Side-chain replacements in a minibinder against a NifU-family protein

A tyrosine in a loop between helices marks the site studied here on the SUF system NifU family Fe-S cluster assembly protein from Actinomycetota. Near it lie an arginine, a cysteine-bearing loop and a helical face of mixed nonpolar and basic residues.

Target sequence: MALDEIYKETILDHYKNPRNKRELPGAELSCSRNNPLCGDEITVFVHEEDDKVAGVTFLGQGCSISQSSASMMTEAVTGKSVQDTERLIGEFRGMMAGDAEPDEDEFGELVALKGVVKYPIRVKCAVLAWDVLQEALSGGDGKAAGTAAH

Starting binder, 63 residues: PSREERINRIWSRLERRVKEAGDLEAAMSVFFDSVFDKEAMDAAVDSPEAFEALERRIEEAIQ

Structure prediction before any mutation:
């Protein structure tokens, strides 16, 4: 009961007060994708330093779920190694697929998105930013992102 | 359309109304209360009257 209220407040807070929603000047990796089912469009910018995700930001528009998930994602991964970030991406997808229970200590605020699992079409909204992040970390060749890929 | 698609359309329509009103915090709160209540969303899919009741709750929060 109280946990459900905390989860809704967390999503609302990240939607109304998004973290790291801005360009990232000098970002060497970026990627953009759409989700037409929910009208989402998200671009993720990554600065990688010393095998860590030293900075991550996003821009875009979409439903409250895609925007709040992107905001939470940037906070969850900033400062992690690339390897730990890729592991967290896989674990987040596992939670959203209903295949695994998350480690609540590791997931922190991300657990608030667990309720979206009941809405399979909205799961795509929740994972969009994470898919874009994974593509950016894999080279982010810029074909989807635009200007820097050549 | 599948039941999932009908639920998604209801979600989208309720959220659009809140966005059109400028994402007022009270309206967003009622919106999240509604969409994270699976029973209420199921009722709204099955009954136009239940859907209209959810819309009215959001509209009242917008005022």
């Amino acid at each position: 009961m109280a946990l459900d209220e905390i989860y809704k407040e967390t999503i609302l807070d990240h939607y109304k007060n998004p973290r790291n929603k801005r360009e990232l000047p000098g970002a060497e990796l970026s990627c953009s994708r759409n989700n037409p089912l929910c009208g989402d469009e998200i671009t993720v910018f990554v600065h990688e330093e010393d095998d860590k995700v030293a900075g991550v930001t996003f821009l875009g528009q979409g439903c409250s779920i895609s925007q709040s998930s992107a905001s939470m994602m940037t906070e969850a991964v900033t400062g992690k190694s690339v390897q730990d970030t890729e592991r967290l991406i896989g674990e987040f997808r596992g939670m959203m697929a209903g295949d695994a229970e998350p480690d609540e200590d590791e997931f922190g605020e991300l657990v608030a998105l667990k309720g979206v699992v009941k809405y399979p079409i909205r799961v795509k909204c929740a994972v969009l930013a994470w898919d874009v992040l994974q593509e950016a970390l894999s080279g982010g060749d810029g074909k989807a992102a635009g200007t820097a890929a050549h | 359309p599948s039941r999932e698609e009908r639920i998604n359309r209801i979600w989208s329509r309720l959220e659009r109304r809140v966005k059109e009103a400028g994402d007022l915090e009270a309206a967003m709160s009622v919106f999240f209360d509604s969409v994270f209540d699976k029973e209420a969303m199921d009722a709204a899919v099955d009954s136009p009257e239940a859907f209209e009741a959810l819309e009215r709750r959001i509209e009242e929060a917008i005022q």

All structures and changes in binding were predicted by computation, and none was measured. Each design was made from, and compared with, the best one so far, called the parent. Replacements always refer to the binder.

1. In terms of binding the target, W11R/F32L/K38M presumably made the binder far inferior to the parent. The model could not place this variant reliably. In the parent, Trp11 of helix 1 lay against target Ile65, Tyr119 and Arg122, Phe32 of helix 2 against target Ile11, Leu12 and Ser64, and Lys38 of helix 3 against target Tyr119. An arginine beside target Arg122 may have been repelled, but the three effects could not be separated.

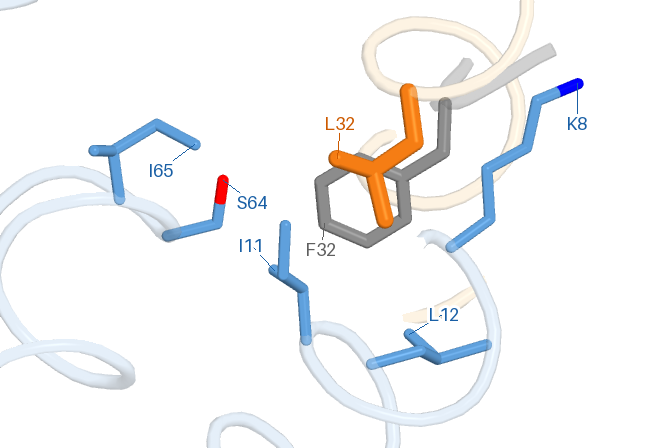
F32L with target Lys8, Ile11, Leu12, Ser64 and Ile65; in the close-ups the old side chain is gray, the new one orange and the target's residues blue. Throughout, dashed lines are the polar contacts of just the one model drawn; the text counts only contacts that most of the models share.

2. The L24K/F36I replacements sharply reduced predicted affinity. Binder Phe36, in helix 2, had nestled among target Lys8, Ile11, Gly115 and Val116, whereas Ile36 met target Ile6 instead. In the binder's loop, Leu24 had only grazed target Lys16, and Lys24 found no lasting partner. Although binder Asp33 gained packing against target Lys8, the shorter, branched isoleucine probably could not fill the ring's place.

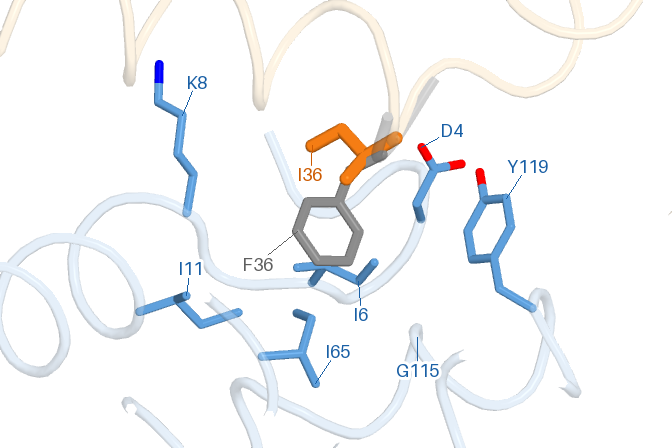
F36I with target Ile6, Lys8, Ile11, Ile65, Gly115 and Tyr119.

3. The I7G/D23N/L24I variant was modelled as engaging the target much less strongly than the parent did. None of the new residues kept a steady contact. Glycine removed the helix 1 side chain that had touched target Tyr119, and may also have loosened the helix. The loop lost Asp23's packing and hydrogen bond with target Tyr15, along with its backbone hydrogen bond to target Lys16.

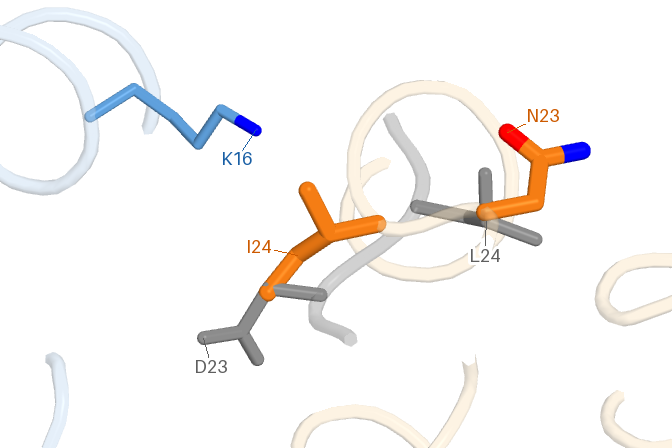
D23N/L24I near target Lys16, with the old binder laid onto the new pose.

4. With F32V/M41W, affinity was expected to fall steeply, and no dependable bound arrangement emerged. Valine may have been too short to reach target Ile11 and Leu12 as Phe32 had. Alternatively, tryptophan may have crowded a helix 3 position where Met41 had merely brushed target Tyr119.

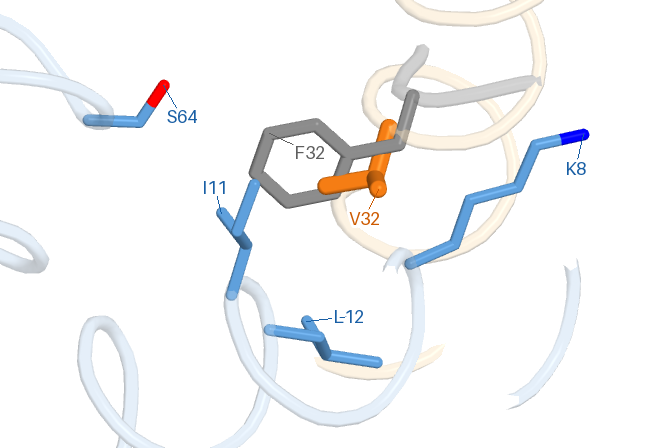
F32V with target Lys8, Ile11, Leu12 and Ser64.

5. Predicted binding after E15K/D23E was greatly reduced, and the binder's placement became uncertain. Glu15, in helix 1, had rested against target Cys63, hydrogen-bonded to the backbone and side chain of target Ser64, and formed a salt bridge with target Arg122. Lysine cannot accept such hydrogen bonds and would face a like charge. Glu23 kept its acid, but its extra length may have disturbed the fit to target Tyr15.

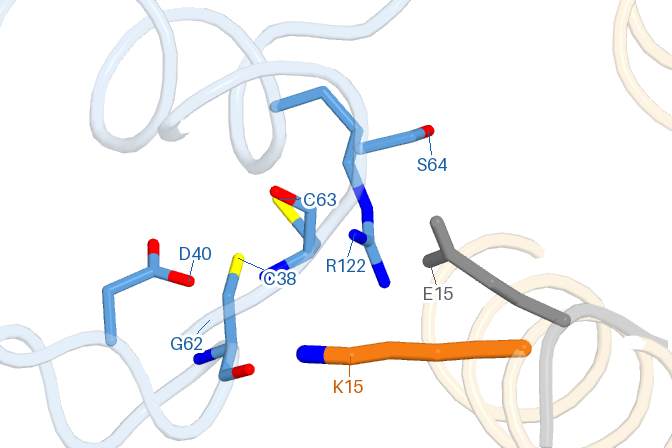
E15K laid onto the parent's pose, with target Gly62, Cys63, Ser64 and Arg122.

6. W11E/F31T presumably left the binder far inferior to the parent, with no trustworthy model of the complex. Glutamate might have paired with target Arg122, but could not supply the broad surface that Trp11 offered to target Ile65 and Tyr119. Binder Phe31 had scarcely reached target Ser64, so any cost of its loss may have arisen within the binder's fold.

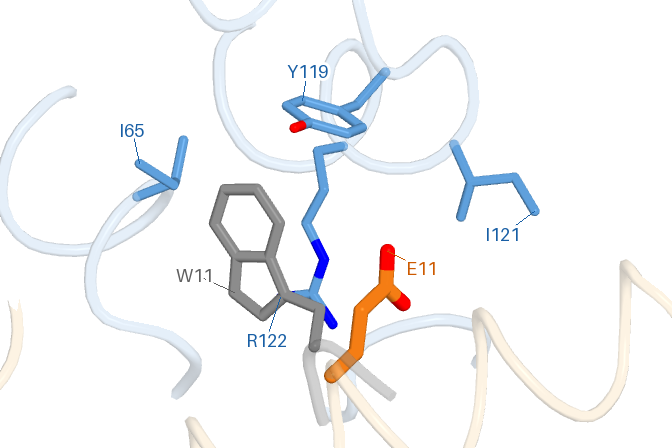
W11E laid onto the parent's pose, with target Ile65, Tyr119, Ile121 and Arg122.

7. The D23R/F36M pair greatly lowered computed affinity and left the binding mode unresolved. Arginine brought a long, positive side chain to the position where Asp23 had met target Tyr15, close to the positive target Lys16. Methionine exchanged the rigid ring beside target Ile11 and Val116 for a flexible chain. Either could have been responsible.

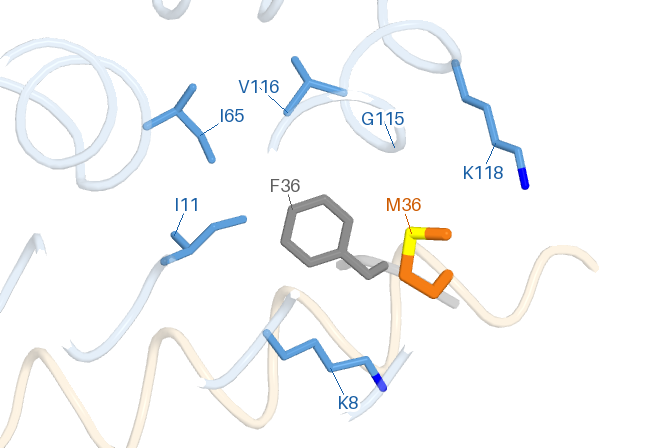
F36M laid onto the parent's pose, with target Lys8, Ile11, Ile65, Gly115, Val116 and Lys118.

8. The E15M/K19L/D23L variant was predicted to engage the target far less strongly than the parent did. It could not be positioned with confidence. Nonpolar side chains had displaced a run of polar ones: Glu15, which bonded to target Ser64 and Arg122, Lys19 of helix 1, which bonded to the backbone of target Gly62, and Asp23, which bonded to target Tyr15. Added hydrophobic surface was probably a poor exchange for these hydrogen bonds.

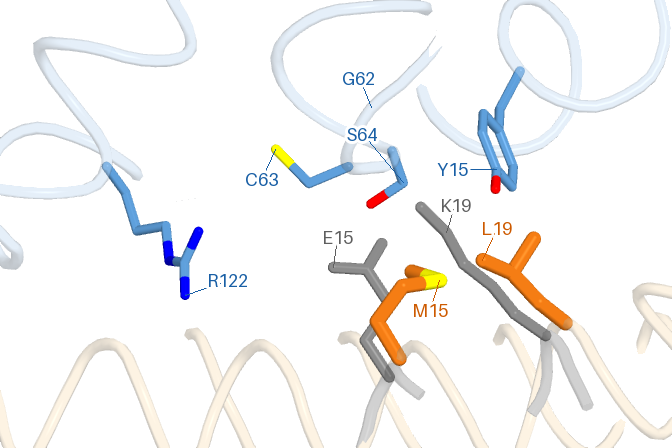
E15M/K19L with target Tyr15, Gly62, Cys63, Ser64 and Arg122.

9. With E15I/K38M, a large decrease in affinity was probable, and the model settled on no credible complex. Isoleucine could reproduce none of Glu15's polar bonds to target Ser64 and Arg122, while methionine removed the charge beside target Tyr119. Designs had now fared badly with lysine, methionine and isoleucine at binder position 15, suggesting a need for the acid, although each carried other replacements.

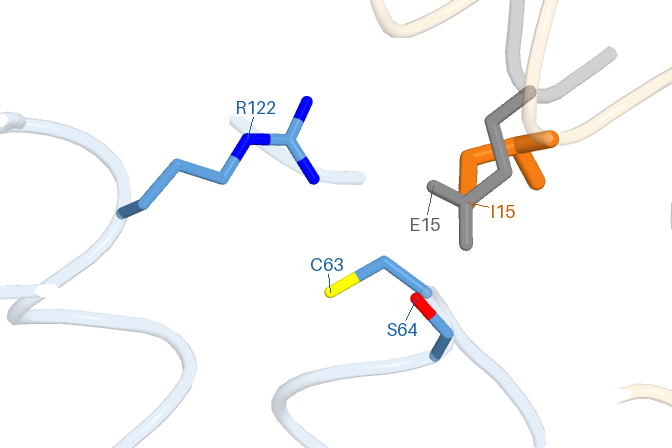
E15I laid onto the parent's pose, with target Cys63, Ser64 and Arg122.

10. Binding after E4Y/K19F/F32E was, tentatively, much reduced, with the modelled orientation left in doubt. Glu32 put a charge where phenylalanine had covered the nonpolar target Ile11 and Leu12, which would be costly to bury. Phe19 could not donate Lys19's hydrogen bond to target Gly62. Tyr4 also added bulk near the start of helix 1, where Glu4 had lain against target Pro120 and Ile121.

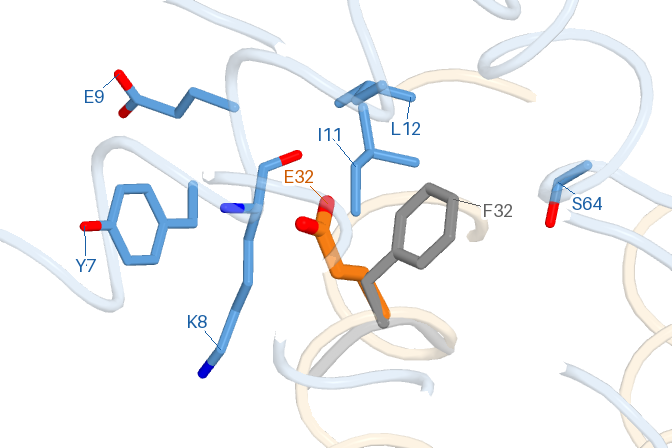
F32E laid onto the parent's pose, with target Lys8, Glu9, Ile11, Leu12 and Ser64.

11. L14M/F36M/K38D presumably made the binder far inferior to the parent. Asp38 did gain packing and a salt bridge with target Lys118 and a hydrogen bond to target Tyr119. Met36, however, gave up the ring's nonpolar contacts and made only a backbone hydrogen bond to target Lys118. Binder Ile7 parted from target Tyr119, and binder Ser12 and Glu15 lost their bonds to target Arg122. Position 14 of helix 1 had no steady target contact before or after. The new bonds apparently did not repay the wider losses.

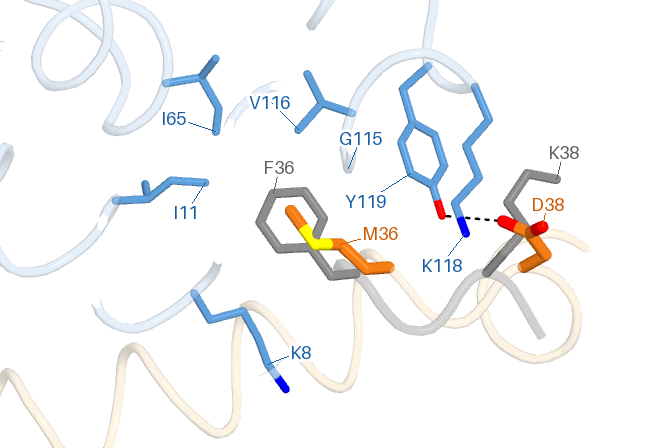
F36M/K38D with target Lys8, Ile11, Gly115, Val116, Lys118 and Tyr119.

12. The E4S/I7M replacements reduced predicted affinity. Met7 still lay against target Tyr119, as Ile7 had, but Ser4 only skimmed target Pro120 and Ile121, where Glu4 had sat closely. Serine may have been too small to cover that patch, though a cost from the more flexible methionine could not be excluded.

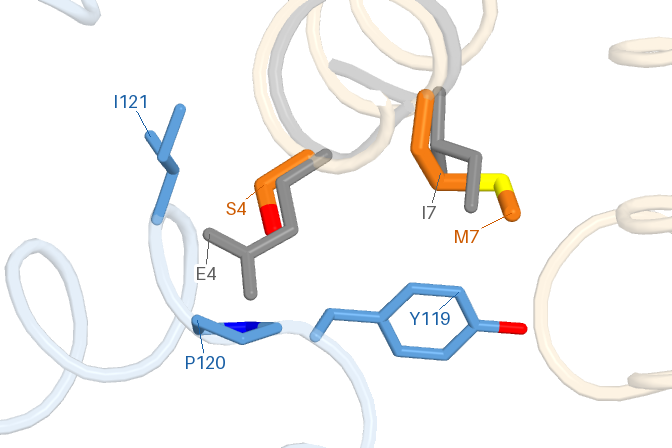
E4S/I7M with target Tyr119, Pro120 and Ile121.

13. The W11M/K19H/D33Q variant was computed to engage the target less strongly than the parent did. Met11 retained target Tyr119 and Arg122 but no longer reached target Ile65. His19 traded the hydrogen bond to target Gly62 for a glancing contact with target Tyr15, and Gln33, in helix 2, lost Asp33's salt bridge with target Lys8. New packing of binder Glu5, Glu25 and Val35 against target Ile121, Leu12 and Tyr119, respectively, seemingly did not compensate.

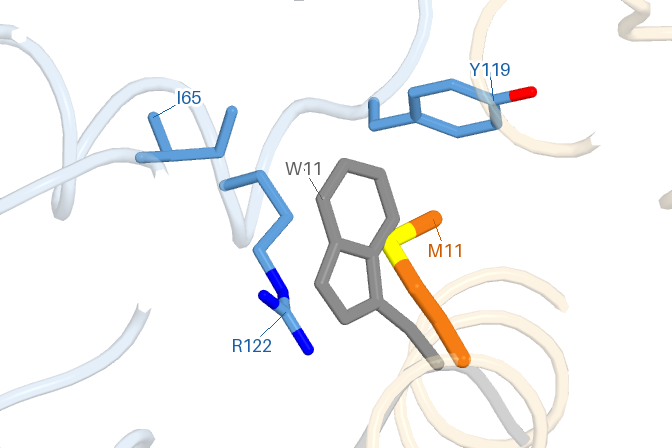
W11M with target Ile65, Tyr119 and Arg122.

14. With K19H/L24F/F32Y, affinity was expected to decrease greatly. His19 left target Gly62 to lie against and hydrogen-bond with target Tyr15, and Phe24 covered target Tyr15 and Lys16. Tyr32 kept target Ile11 and Leu12, reached target Lys8, and hydrogen-bonded to target Ser64. Apart from the lost bond to Gly62, these contacts looked favorable and did not explain so large a decline.

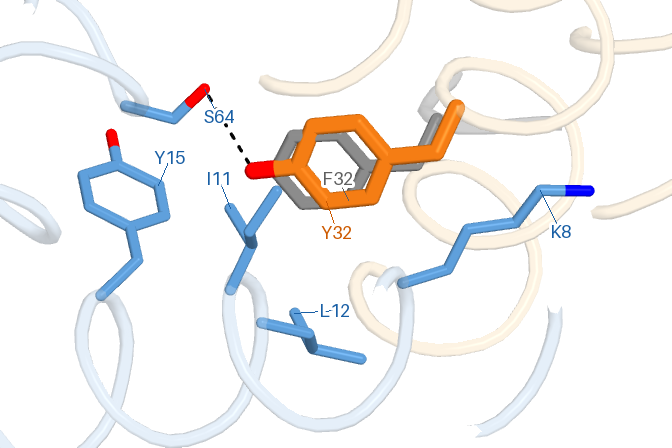
F32Y with target Lys8, Ile11, Leu12, Tyr15 and Ser64.

15. Computed binding after S12D/K38D/E55M was greatly reduced, and no reliable complex was obtained. Ser12, in helix 1, had hydrogen-bonded to target Arg122. Aspartate might seem a natural partner for arginine, but may have competed with the nearby binder Glu15. Asp38 reversed the charge beside target Tyr119, and Glu55 of helix 4 had made no steady target contact. The cause remained unclear.

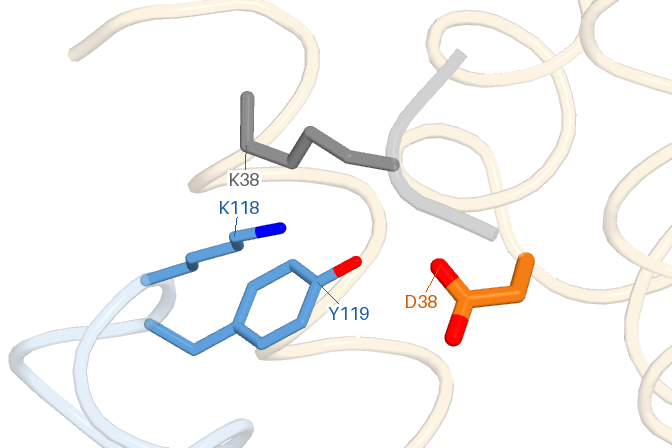
K38D laid onto the parent's pose, with target Lys118 and Tyr119.

16. In terms of binding the target, E4D/E25D/K38R presumably made the binder superior to the parent. Asp4 preserved the contact with target Pro120 and Ile121, and binder Glu5 now also met Ile121. In helix 2, Glu25 had only grazed target Leu12, whereas Asp25 formed a salt bridge with target Lys16. Arg38 stayed against target Tyr119 and added a hydrogen bond to the backbone of target Lys118, a role suited to its long, donor-rich side chain. These charge-conserving replacements plausibly helped by adding bonds while sparing existing contacts, and all three were carried forward as the new parent.

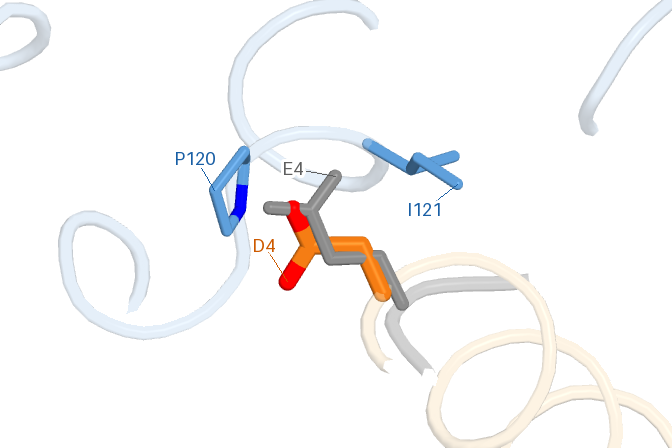
E4D with target Pro120 and Ile121.

17. The D4M/N8M/R38I replacements sharply reduced predicted affinity. Met4 shifted from target Pro120 and Ile121 to Tyr119 and Pro120. Met8, in helix 1, lay against target Tyr119, Ile121 and Arg122 but lacked Asn8's hydrogen bond to the arginine. Ile38 touched target Lys118 but lost both the bond to its backbone and the contact with Tyr119. Binder Glu15 also lost its salt bridge, and binder Glu5 left target Ile121. Depriving target Arg122 of polar partners probably contributed to the decline.

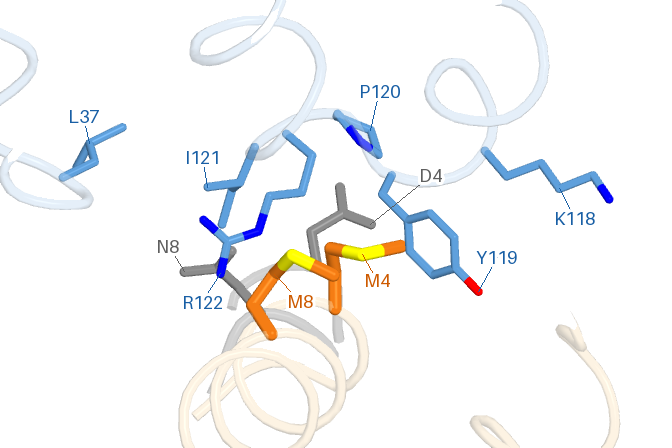
D4M/N8M with target Leu37, Lys118, Tyr119, Pro120, Ile121 and Arg122.

18. The F32L/D33K variant was predicted to engage the target more strongly than the parent did. Leu32 kept the parent's contacts with target Lys8, Ile11 and Leu12, giving up only Ser64, while binder Phe36 newly reached target Ile65. Lys33 lay alongside target Lys8 in place of Asp33's salt bridge, so that bridge was dispensable here. The smaller leucine may have let helix 2 settle more closely, although neither replacement was tested alone. Its presence also suggested that the decline in design 1 owed more to W11R or K38M. Both replacements were kept.

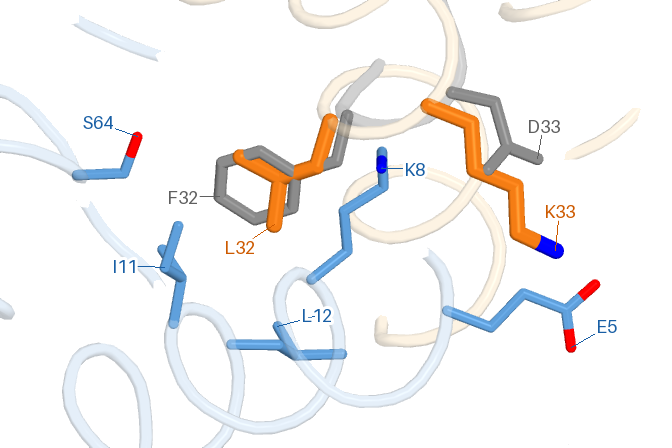
F32L/D33K with target Glu5, Lys8, Ile11, Leu12 and Ser64.

Design 18 was the best overall. It carried E4D/E25D/F32L/D33K/K38R, had a confidently modelled interface, and was predicted to bind better than the starting binder.

Final sequence: PSRDERINRIWSRLERRVKEAGDLDAAMSVFLKSVFDREAMDAAVDSPEAFEALERRIEEAIQ

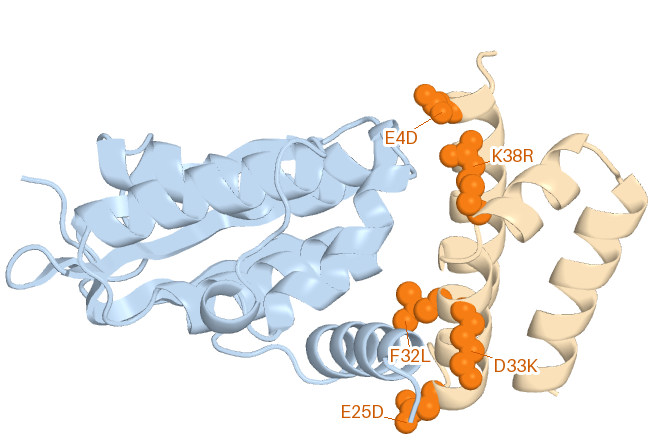
The whole final complex, with the target pale blue, the binder pale orange and the side chains that differ from the start shown as orange spheres.

Because every design combined replacements, the preferences of single positions remain inferences. Around target Arg122 and Ser64, the predictions favor polar partners: binder Asn8, Ser12 and especially an acid at 15. They favor hydrogen bonds from binder Lys19 to target Gly62 and from Asp23 to target Tyr15, with Asp25 facing target Lys16. Around target Tyr119, they favor the broad ring of Trp11, a nonpolar Ile7, the backbone hydrogen bond from Val35, and Arg38 reaching the backbone of target Lys118. A small acid at binder position 4 suits the edge beside target Pro120 and Ile121.

On the nonpolar surface formed by target Ile11, Leu12, Ile65 and Val116, the predictions favor phenylalanine at binder position 36 and leucine at 32, paired with Lys33 and flanked by the unchanged Met28. They disfavor designs that shrink the rings at 11 or 36, put a charge or a very short side chain at 32, exchange the hydrogen-bonding residues for hydrophobic ones, or gain new contacts at the expense of the bonds to target Arg122.